# Fitting a helical minibinder to a single-stranded DNA-binding protein

An exposed β-sheet poses a mixed chemical problem: a partner must cover its aromatic and aliphatic side chains while accommodating the charges beside them. Here the sheet belongs to a single-stranded DNA-binding protein from Eubacteriales, and the partner is an 82-residue helical minibinder.

Target: MNQVHLLGNLTKDLELKEGKETQTPYVQFTLAVDDKKAKKDQKTYFIDVVAFRQKAKLLVKYGVKGTSLIVHGKLMSYSYTNKEDDRVYATKVLLEDFEFIGNTKRDESLIAEIAATTENVNSTNEVY

Starting design: ARKRRLIRRLRRLIRKISKRSDDEVSDLLRRLLRRLKEKVEEGADKDTLIDIFYELMAIMYDVADDDEEDELIDIFSEFVNA

Predicted complex (target, then binder):
């Protein structure tokens, strides 16, 4: 079983990117996750996340530095030696789903758009 | 040799997913596999190969089950780890 659940905040505004071969939209971002158990010894973990396609578009359109979100996904960990002979270690969460939390006024249209995207998969006009 | 075995594993995975996917998804996956093979033969760096795997993951996450996603992650790890 490979499953990750995180609650945290965006560390920066986001920029949507496209894959060179398929023009598939994606975004890479860092989530700041506070350790709830460490009130006295506060610890913040910085977790890299990759999101794809429609979810990436929504994240970039509505996410700003400081935005709170829940991320569900799979952990991917790898390492290699790059061209500059440096050992690169990467741990990333491949986002499967997310939910924006808090700051609801501007977020209300955002939440409706996210809900419409999810529910439209089940009741799309394209059925006909 | 090792990369050839990994490409064969990836081809089998893509073929399995393509059988239950529409033509657009199948075409994208085949194009990405061909491109990966080309970049491997050219001796492209790991960053280039990782980018192609990200596009594969992006296409496959809507249609792959958990075991297939885990298989793709495993193939990716073996490809990039020294």
């Amino acid at each position: 079983m490979n499953q990750v659940h995180l609650l945290g905040n965006l560390t920066k505004d986001l920029e949507l990117k496209e894959g060179k071969e398929t023009q598939t939209p994606y975004v890479q971002f860092t989530l700041a996750v506070d350790d709830k158990k460490a009130k006295k010894d506060q610890k913040t973990y910085f977790i890299d996340v990759v999101a794809f396609r429609q979810k990436a578009k929504l994240l970039v359109k509505y996410g700003v530095k400081g935005t709170s979100l829940i991320v569900h996904g799979k952990l991917m960990s790898y390492s290699y030696t790059n061209k500059e002979d440096d050992r690169v270690y990467a741990t990333k969460v491949l986002l499967e789903d997310f939910e924006f939390i808090g700051n609801t006024k501007r977020d209300e249209s955002l939440i409706a758009e996210i809900a419409a995207t999810t529910e439209n998969v089940n009741s799309t006009n394209e059925v006909y | 040799a090792r990369k050839r075995r990994l490409i064969r594993r990836l081809r089998r995975l893509i073929r399995k997913i393509s059988k239950r996917s529409d033509d657009e998804v199948s075409d994208l996956l085949r194009r990405l596999l061909r491109r990966l093979k080309e970049k491997v033969e050219e001796g492209a760096d790991k960053d280039t190969l990782i980018d192609i795997f990200y596009e594969l993951m992006a296409i496959m996450y809507d249609v792959a089950d958990d075991d297939e996603e885990d298989e793709l992650i495993d193939i990716f790890s073996e490809f990039v780890n020294a």

All structures and outcomes described here are computed predictions, not measurements. Each design makes replacements in the binder and is compared with the current lead, initially the starting design.

## 1. Ala58 to Leu

Ala58, in helix 3, rests against target Thr24 and Phe52. In the Leu variant, predicted recognition is much poorer than in the current lead. No reliable binding arrangement emerges, suggesting too little room for the larger side chain.

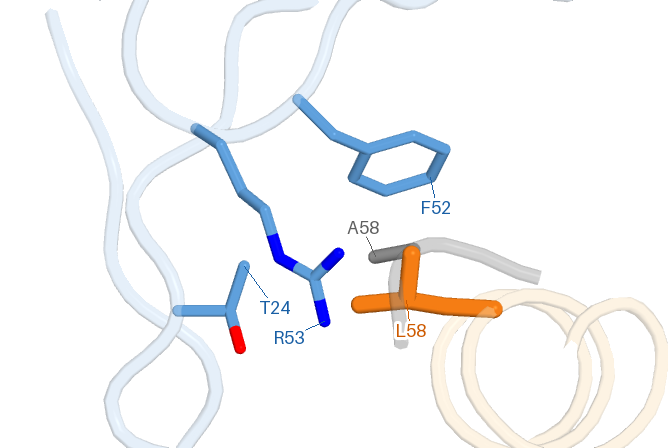
Ala58 to Leu near target Thr24, Phe52 and Arg53, with the old side chain gray, the new one orange and target residues blue. The close-ups each come from a single predicted structure, whose polar contacts are dashed; some don't hold up in repeat predictions, and the text doesn't count them.

## 2. Glu55 to Val

Glu55, in helix 3, touches target Gly19 and Glu21 and hydrogen-bonds to the Lys20–Thr22 loop backbone and the Thr22 side chain. The predicted effect on binding is strongly unfavorable. The complex cannot be modelled with confidence, probably because valine's side chain cannot accept those hydrogen bonds.

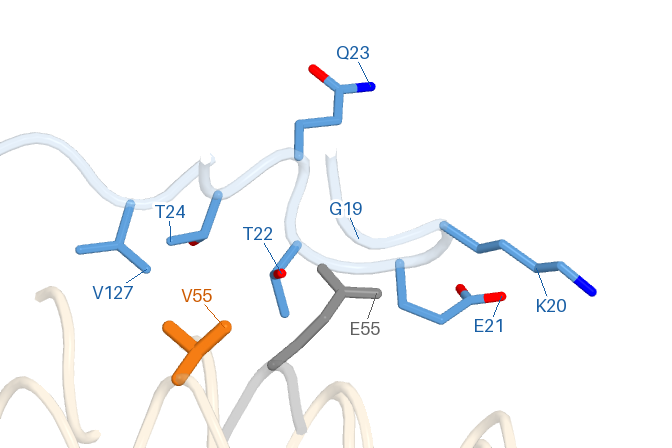
Glu55 to Val beside target residues Gly19 through Thr24.

## 3. Arg35 to Asn

Arg35, in helix 2, lies against target Glu21 and forms a salt bridge with it. The computed binding call is a loss. Short, neutral asparagine only grazes Glu21, and a new contact between binder Ile59 and target Thr22 apparently cannot replace the ion pair.

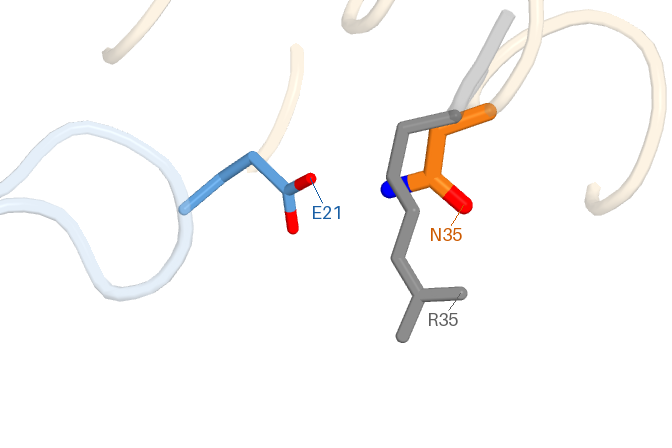
Arg35 to Asn with target Glu21.

## 4. Arg35 to Glu, Asp45 to Tyr, Phe76 to Leu

Arg35 pairs with target Glu21, loop residue Asp45 touches target Lys83, and Phe76 in helix 4 covers target Met76 and Tyr78. The expected effect on affinity is severely detrimental. No dependable complex results. Repulsion between Glu35 and target Glu21 is plausible, but the three effects cannot be separated.

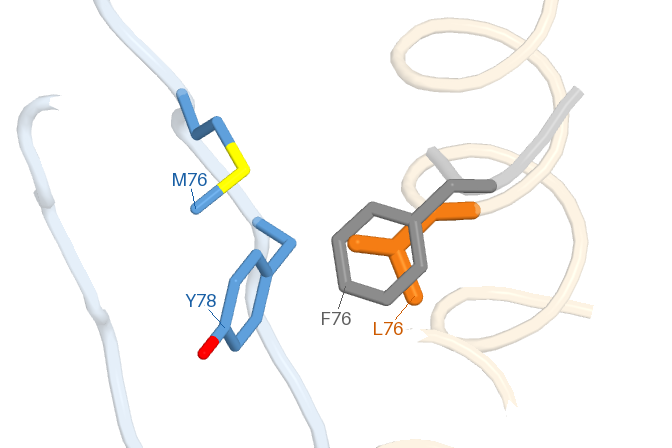
Phe76 to Leu with target Met76 and Tyr78.

## 5. Glu55 to Tyr, Asp70 to Glu, Ile73 to Leu

Glu55 holds the target loop. In helix 4, Asp70 pairs with target Lys74, and Ile73 contacts target Lys74, Met76 and Leu94. Modelled recognition falls far below that of the current lead. The binder's placement becomes uncertain; losing the Glu55 carboxylate may suffice, as design 2 suggests.

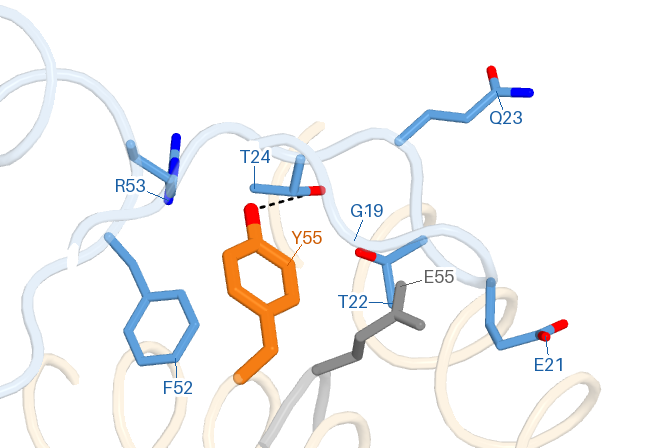
Glu55 to Tyr near target Glu21, Thr22 and Phe52.

## 6. Lys46 to Val

Lys46, in helix 3, leans on target Tyr80. The predicted effect on binding is favorable, and this design becomes the current lead. Valine keeps the contact, perhaps offering the ring a more rigid, uncharged surface. Binder Asn81 also moves its hydrogen bond from the target's Ser79 backbone to Arg87, which may contribute.

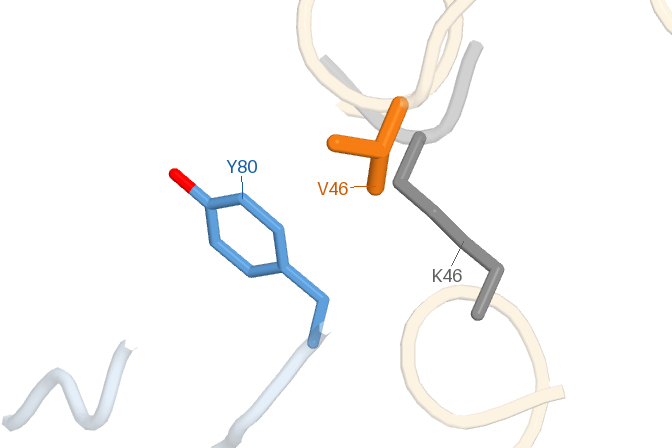
Lys46 to Val with target Tyr80.

## 7. Ser77 to Asn

Binder Ser77, in helix 4, hydrogen-bonds to the backbone of the target's own Ser77. The binding prediction is a loss. Asparagine retains that bond, while binder Tyr54 shifts its packing from target Phe52 to Lys92. These contacts do not clearly explain the decline.

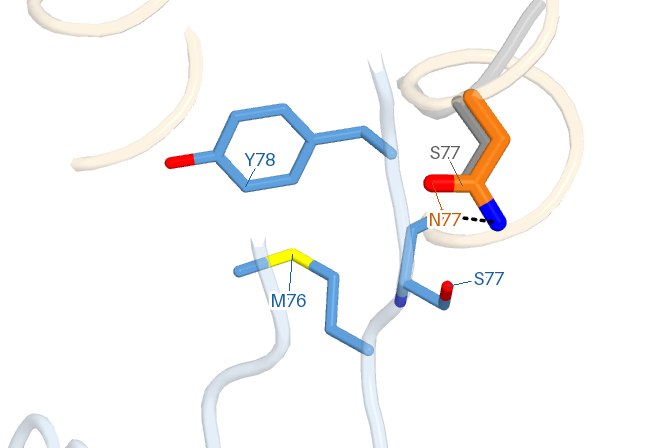
Ser77 to Asn beside target Met76, Ser77 and Tyr78.

## 8. Ile59 to Val

Ile59, in helix 3, only brushes target Thr22 and Arg53. Essentially no effect on affinity is expected, and the current lead stays. Valine brushes the same residues and target Thr24, while binder Ala58 gains packing on Thr24. The missing carbon seems to matter little at this peripheral position.

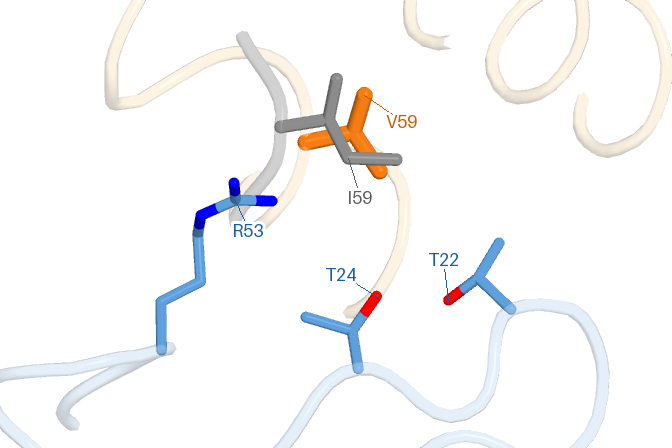
Ile59 to Val near target Thr22, Thr24 and Arg53.

## 9. Asp62 to Asn

Asp62, in helix 3, contacts target Arg53 and forms a salt bridge with it. Predicted recognition is poorer than in the current lead. Asparagine makes only glancing contact with target Arg53 and Asn125. Since the two side chains are nearly the same size, the lost charge is the likely cause.

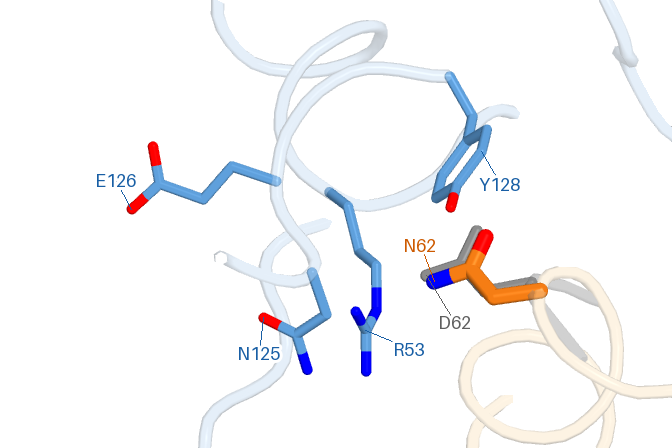
Asp62 to Asn near target Arg53 and Asn125.

## 10. Ala58 to Ile

In the current lead, Ala58 sits against target Phe52 and Arg53. The computed effect on binding is strongly unfavorable. As with leucine, no credible complex forms, reinforcing the inference that helix 3 approaches the target too closely here for bulk.

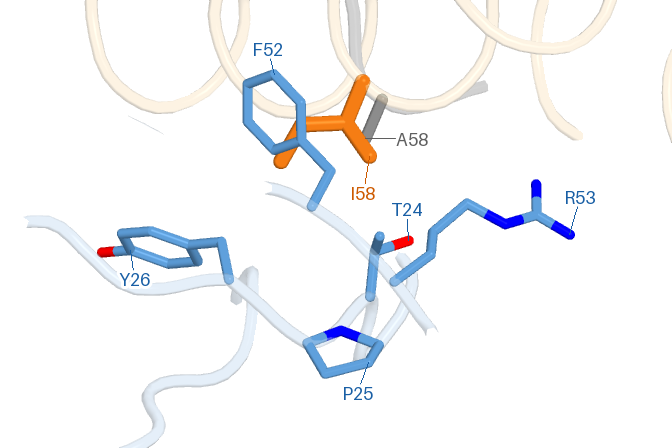
Ala58 to Ile, with the two designs superposed, near target Thr24, Phe52 and Arg53.

## 11. Asp22 to Ser, Tyr61 to Val, Glu69 to Leu

Loop residue Asp22 makes no lasting target contact. Tyr61 in helix 3 lies on target Leu94 and Glu96, while Glu69 in helix 4 touches target Lys74 and sits near the like-charged Glu96. The predicted binding call is a large gain, and all three replacements enter the current lead.

Ser22 remains away from the target, Val61 skims target Leu95, and Leu69 packs against target Lys74 and Leu94. Binder Tyr54 gains a hydrogen bond to target Lys92. Exchanging charge repulsion for nonpolar packing is a plausible explanation, although no replacement is tested alone.

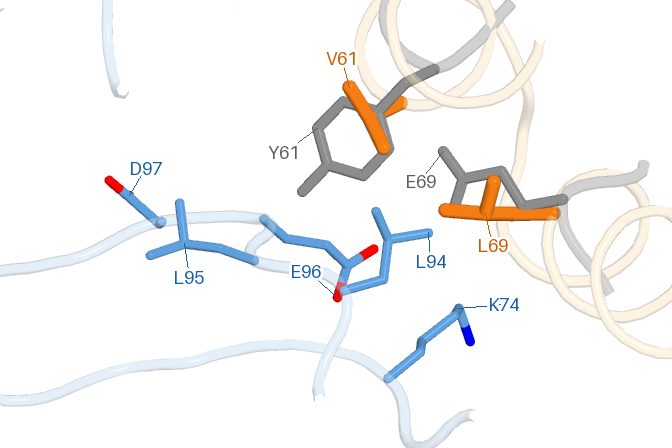
Tyr61 to Val and Glu69 to Leu near target Lys74, Leu94, Leu95 and Glu96.

## 12. Leu69 to Tyr, Phe76 to Met, Ser77 to Ala

In helix 4, Leu69 contacts target Lys74 and Leu94, Phe76 covers target Met76 and Tyr78, and Ser77 bonds to the target backbone. The expected effect on affinity is detrimental. The new tyrosine and methionine keep their predecessors' partners, but alanine loses the hydrogen bond, and binder Tyr54 leaves target Phe52 for Met76. Either shift might outweigh the contacts gained elsewhere.

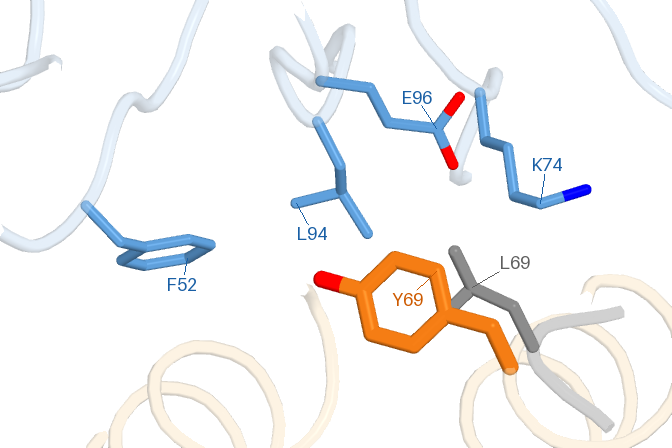
Leu69 to Tyr near target Lys74, Leu94 and Glu96.

## 13. Met57 to Thr

Met57, in helix 3, spans target Phe52, Met76 and Leu94. Modelled recognition is poorer than in the current lead. Threonine keeps Phe52 and Leu94 but misses Met76, while binder Tyr54 adds contacts with target Tyr78 and Lys92. A short, polar side chain probably fills this hydrophobic patch less well.

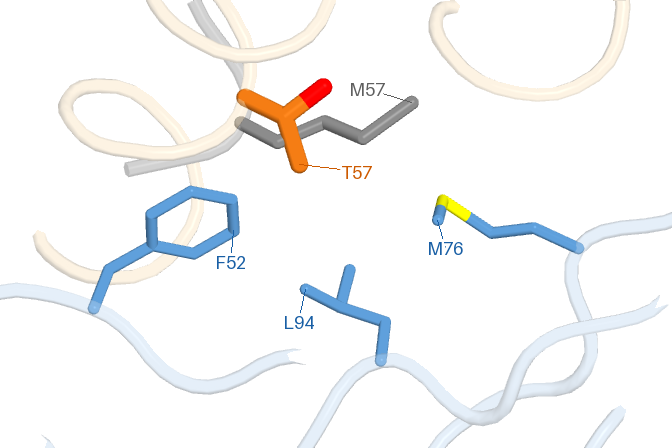
Met57 to Thr with target Phe52, Met76 and Leu94.

## 14. Asp47 to Asn

Asp47, in helix 3, now makes only slight contact with target Tyr80. The predicted effect on binding is about null, so the current lead stays. Asparagine is equally peripheral, suggesting that the charge is dispensable. Binder Asp45 loses its salt bridge to target Lys83, and binder Phe76 its contact with target Met76, without evident cost.

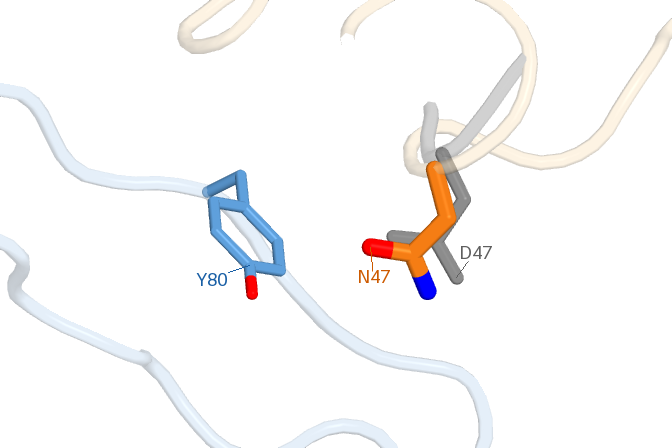
Asp47 to Asn with target Tyr80.

## 15. Asp47 to Glu

The same aspartate, at the edge of target Tyr80, is lengthened by one carbon. The computed binding call is no appreciable change, and Asp47 is retained. Glutamate also just grazes the ring, while binder Tyr54 adds contact with target Val50. Position 47 appears tolerant because it engages so little.

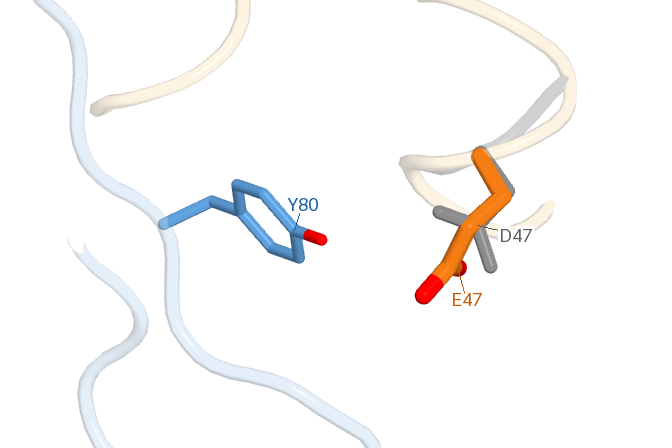
Asp47 to Glu with target Tyr80.

## 16. Arg31 to Thr, Phe76 to Asp, Ser77 to Asp

Arg31, in helix 2, skims target Glu21 and Thr22; Phe76 covers target Met76 and Tyr78; Ser77 bonds to the target backbone. The expected effect on affinity is severely detrimental. The binder docks differently: Thr31 has no lasting contact, both aspartates pair with target Arg53, and Asp77 also engages target Thr22 and Thr24. Carboxylates probably suit the original nonpolar surface poorly, and new salt bridges do not compensate.

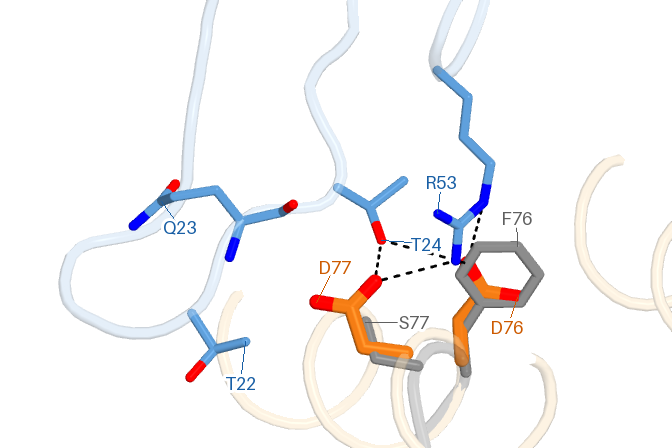
Phe76 to Asp and Ser77 to Asp, with the two designs superposed, near target Thr22, Thr24 and Arg53.

## 17. Arg31 to Met, Tyr54 to His, Phe76 to Tyr

Arg31 borders the target loop, and Phe76 covers target Met76 and Tyr78. Tyr54, in helix 3, rests on target Phe52 and hydrogen-bonds to target Lys92. Predicted recognition is far poorer than in the current lead. No arrangement is trustworthy. Histidine may be too short to serve both partners, but its effect is not isolated.

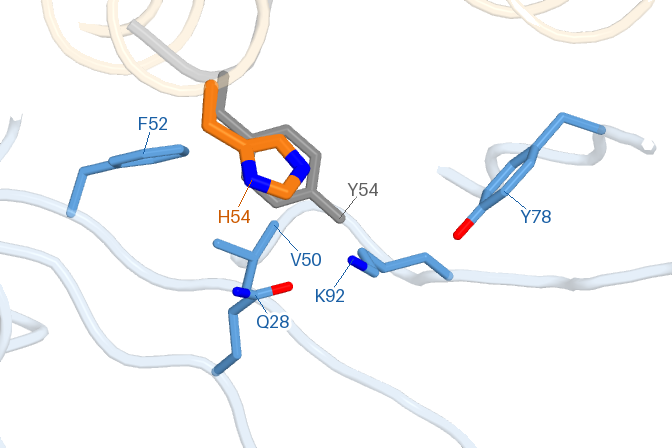
Tyr54 to His near target Phe52, Tyr78 and Lys92.

## 18. Arg31 to Met, Glu55 to Arg, Ala58 to Trp

Arg31 skirts the target loop that Glu55 hydrogen-bonds, while Ala58 touches target Phe52 and bonds through its backbone to target Arg53. The modelled effect on binding is strongly unfavorable. The complex is left undefined. Removing the carboxylate and crowding position 58 each echo earlier losses, so either could be responsible.

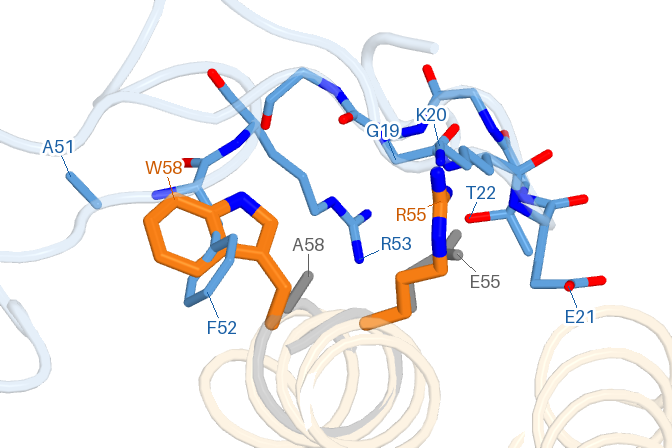
Glu55 to Arg and Ala58 to Trp, with the two designs superposed, near target Glu21, Thr22, Phe52 and Arg53.

## 19. Tyr54 to Phe, Asp62 to Ser, Phe76 to Tyr

Tyr54 links target Phe52 and Lys92, Asp62 pairs with target Arg53, and Phe76 covers target Met76 and Tyr78. The predicted binding call is a large loss. No convincing complex emerges. The replacements remove a hydrogen-bonding hydroxyl and a salt-bridging charge and add polarity at a packing site; any could contribute.

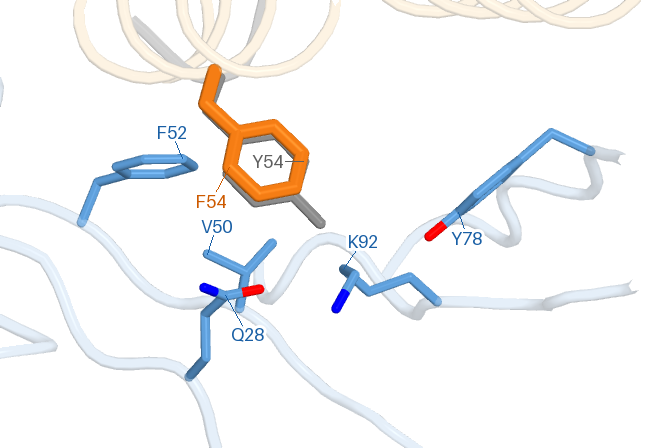
Tyr54 to Phe near target Phe52, Tyr78 and Lys92.

## What the target asks of a binder

Design 11 is the best overall, with a confidently modelled interface and predicted binding far better than at the start. It carries Asp22 to Ser, Lys46 to Val, Tyr61 to Val and Glu69 to Leu.

Final design: ARKRRLIRRLRRLIRKISKRSSDEVSDLLRRLLRRLKEKVEEGADVDTLIDIFYELMAIMVDVADDDELDELIDIFSEFVNA

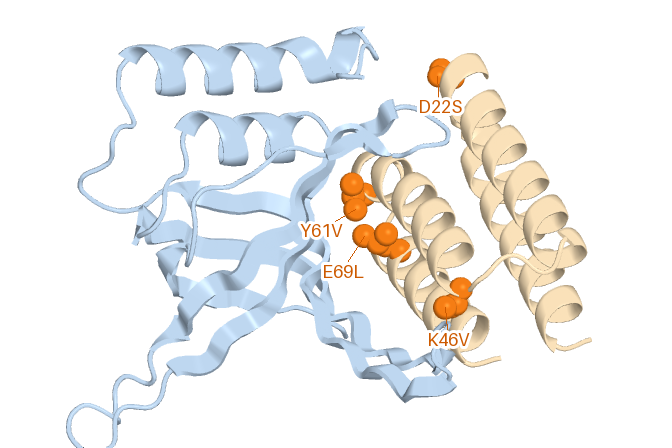
The final complex, with the target pale blue, the binder pale orange and side chains that differ from the start as orange spheres.

The predictions favor a nonpolar center with well-placed polar anchors. Long, flexible Met57 covers target Phe52, Met76 and Leu94, while tiny Ala58 allows close approach. Glu55 supplies hydrogen-bond acceptors for the target loop around Thr22, and Arg35 and Asp62 complement the charges of target Glu21 and Arg53. Valine at position 46 suits target Tyr80, and serine is preferred at 77.

Support for Tyr54, Val61, Leu69, Ile73 and Phe76 as the packing surface, and for Asp70 opposite target Lys74, is less direct, since these change only in combinations. Positions 47 and 59 tolerate the conservative replacements tried. The predictions argue against enlarging residue 58, shortening Met57, removing the Glu55 carboxylate, neutralizing Arg35 or Asp62 and, more tentatively, placing acidic side chains near target Glu96 or over its hydrophobic patch.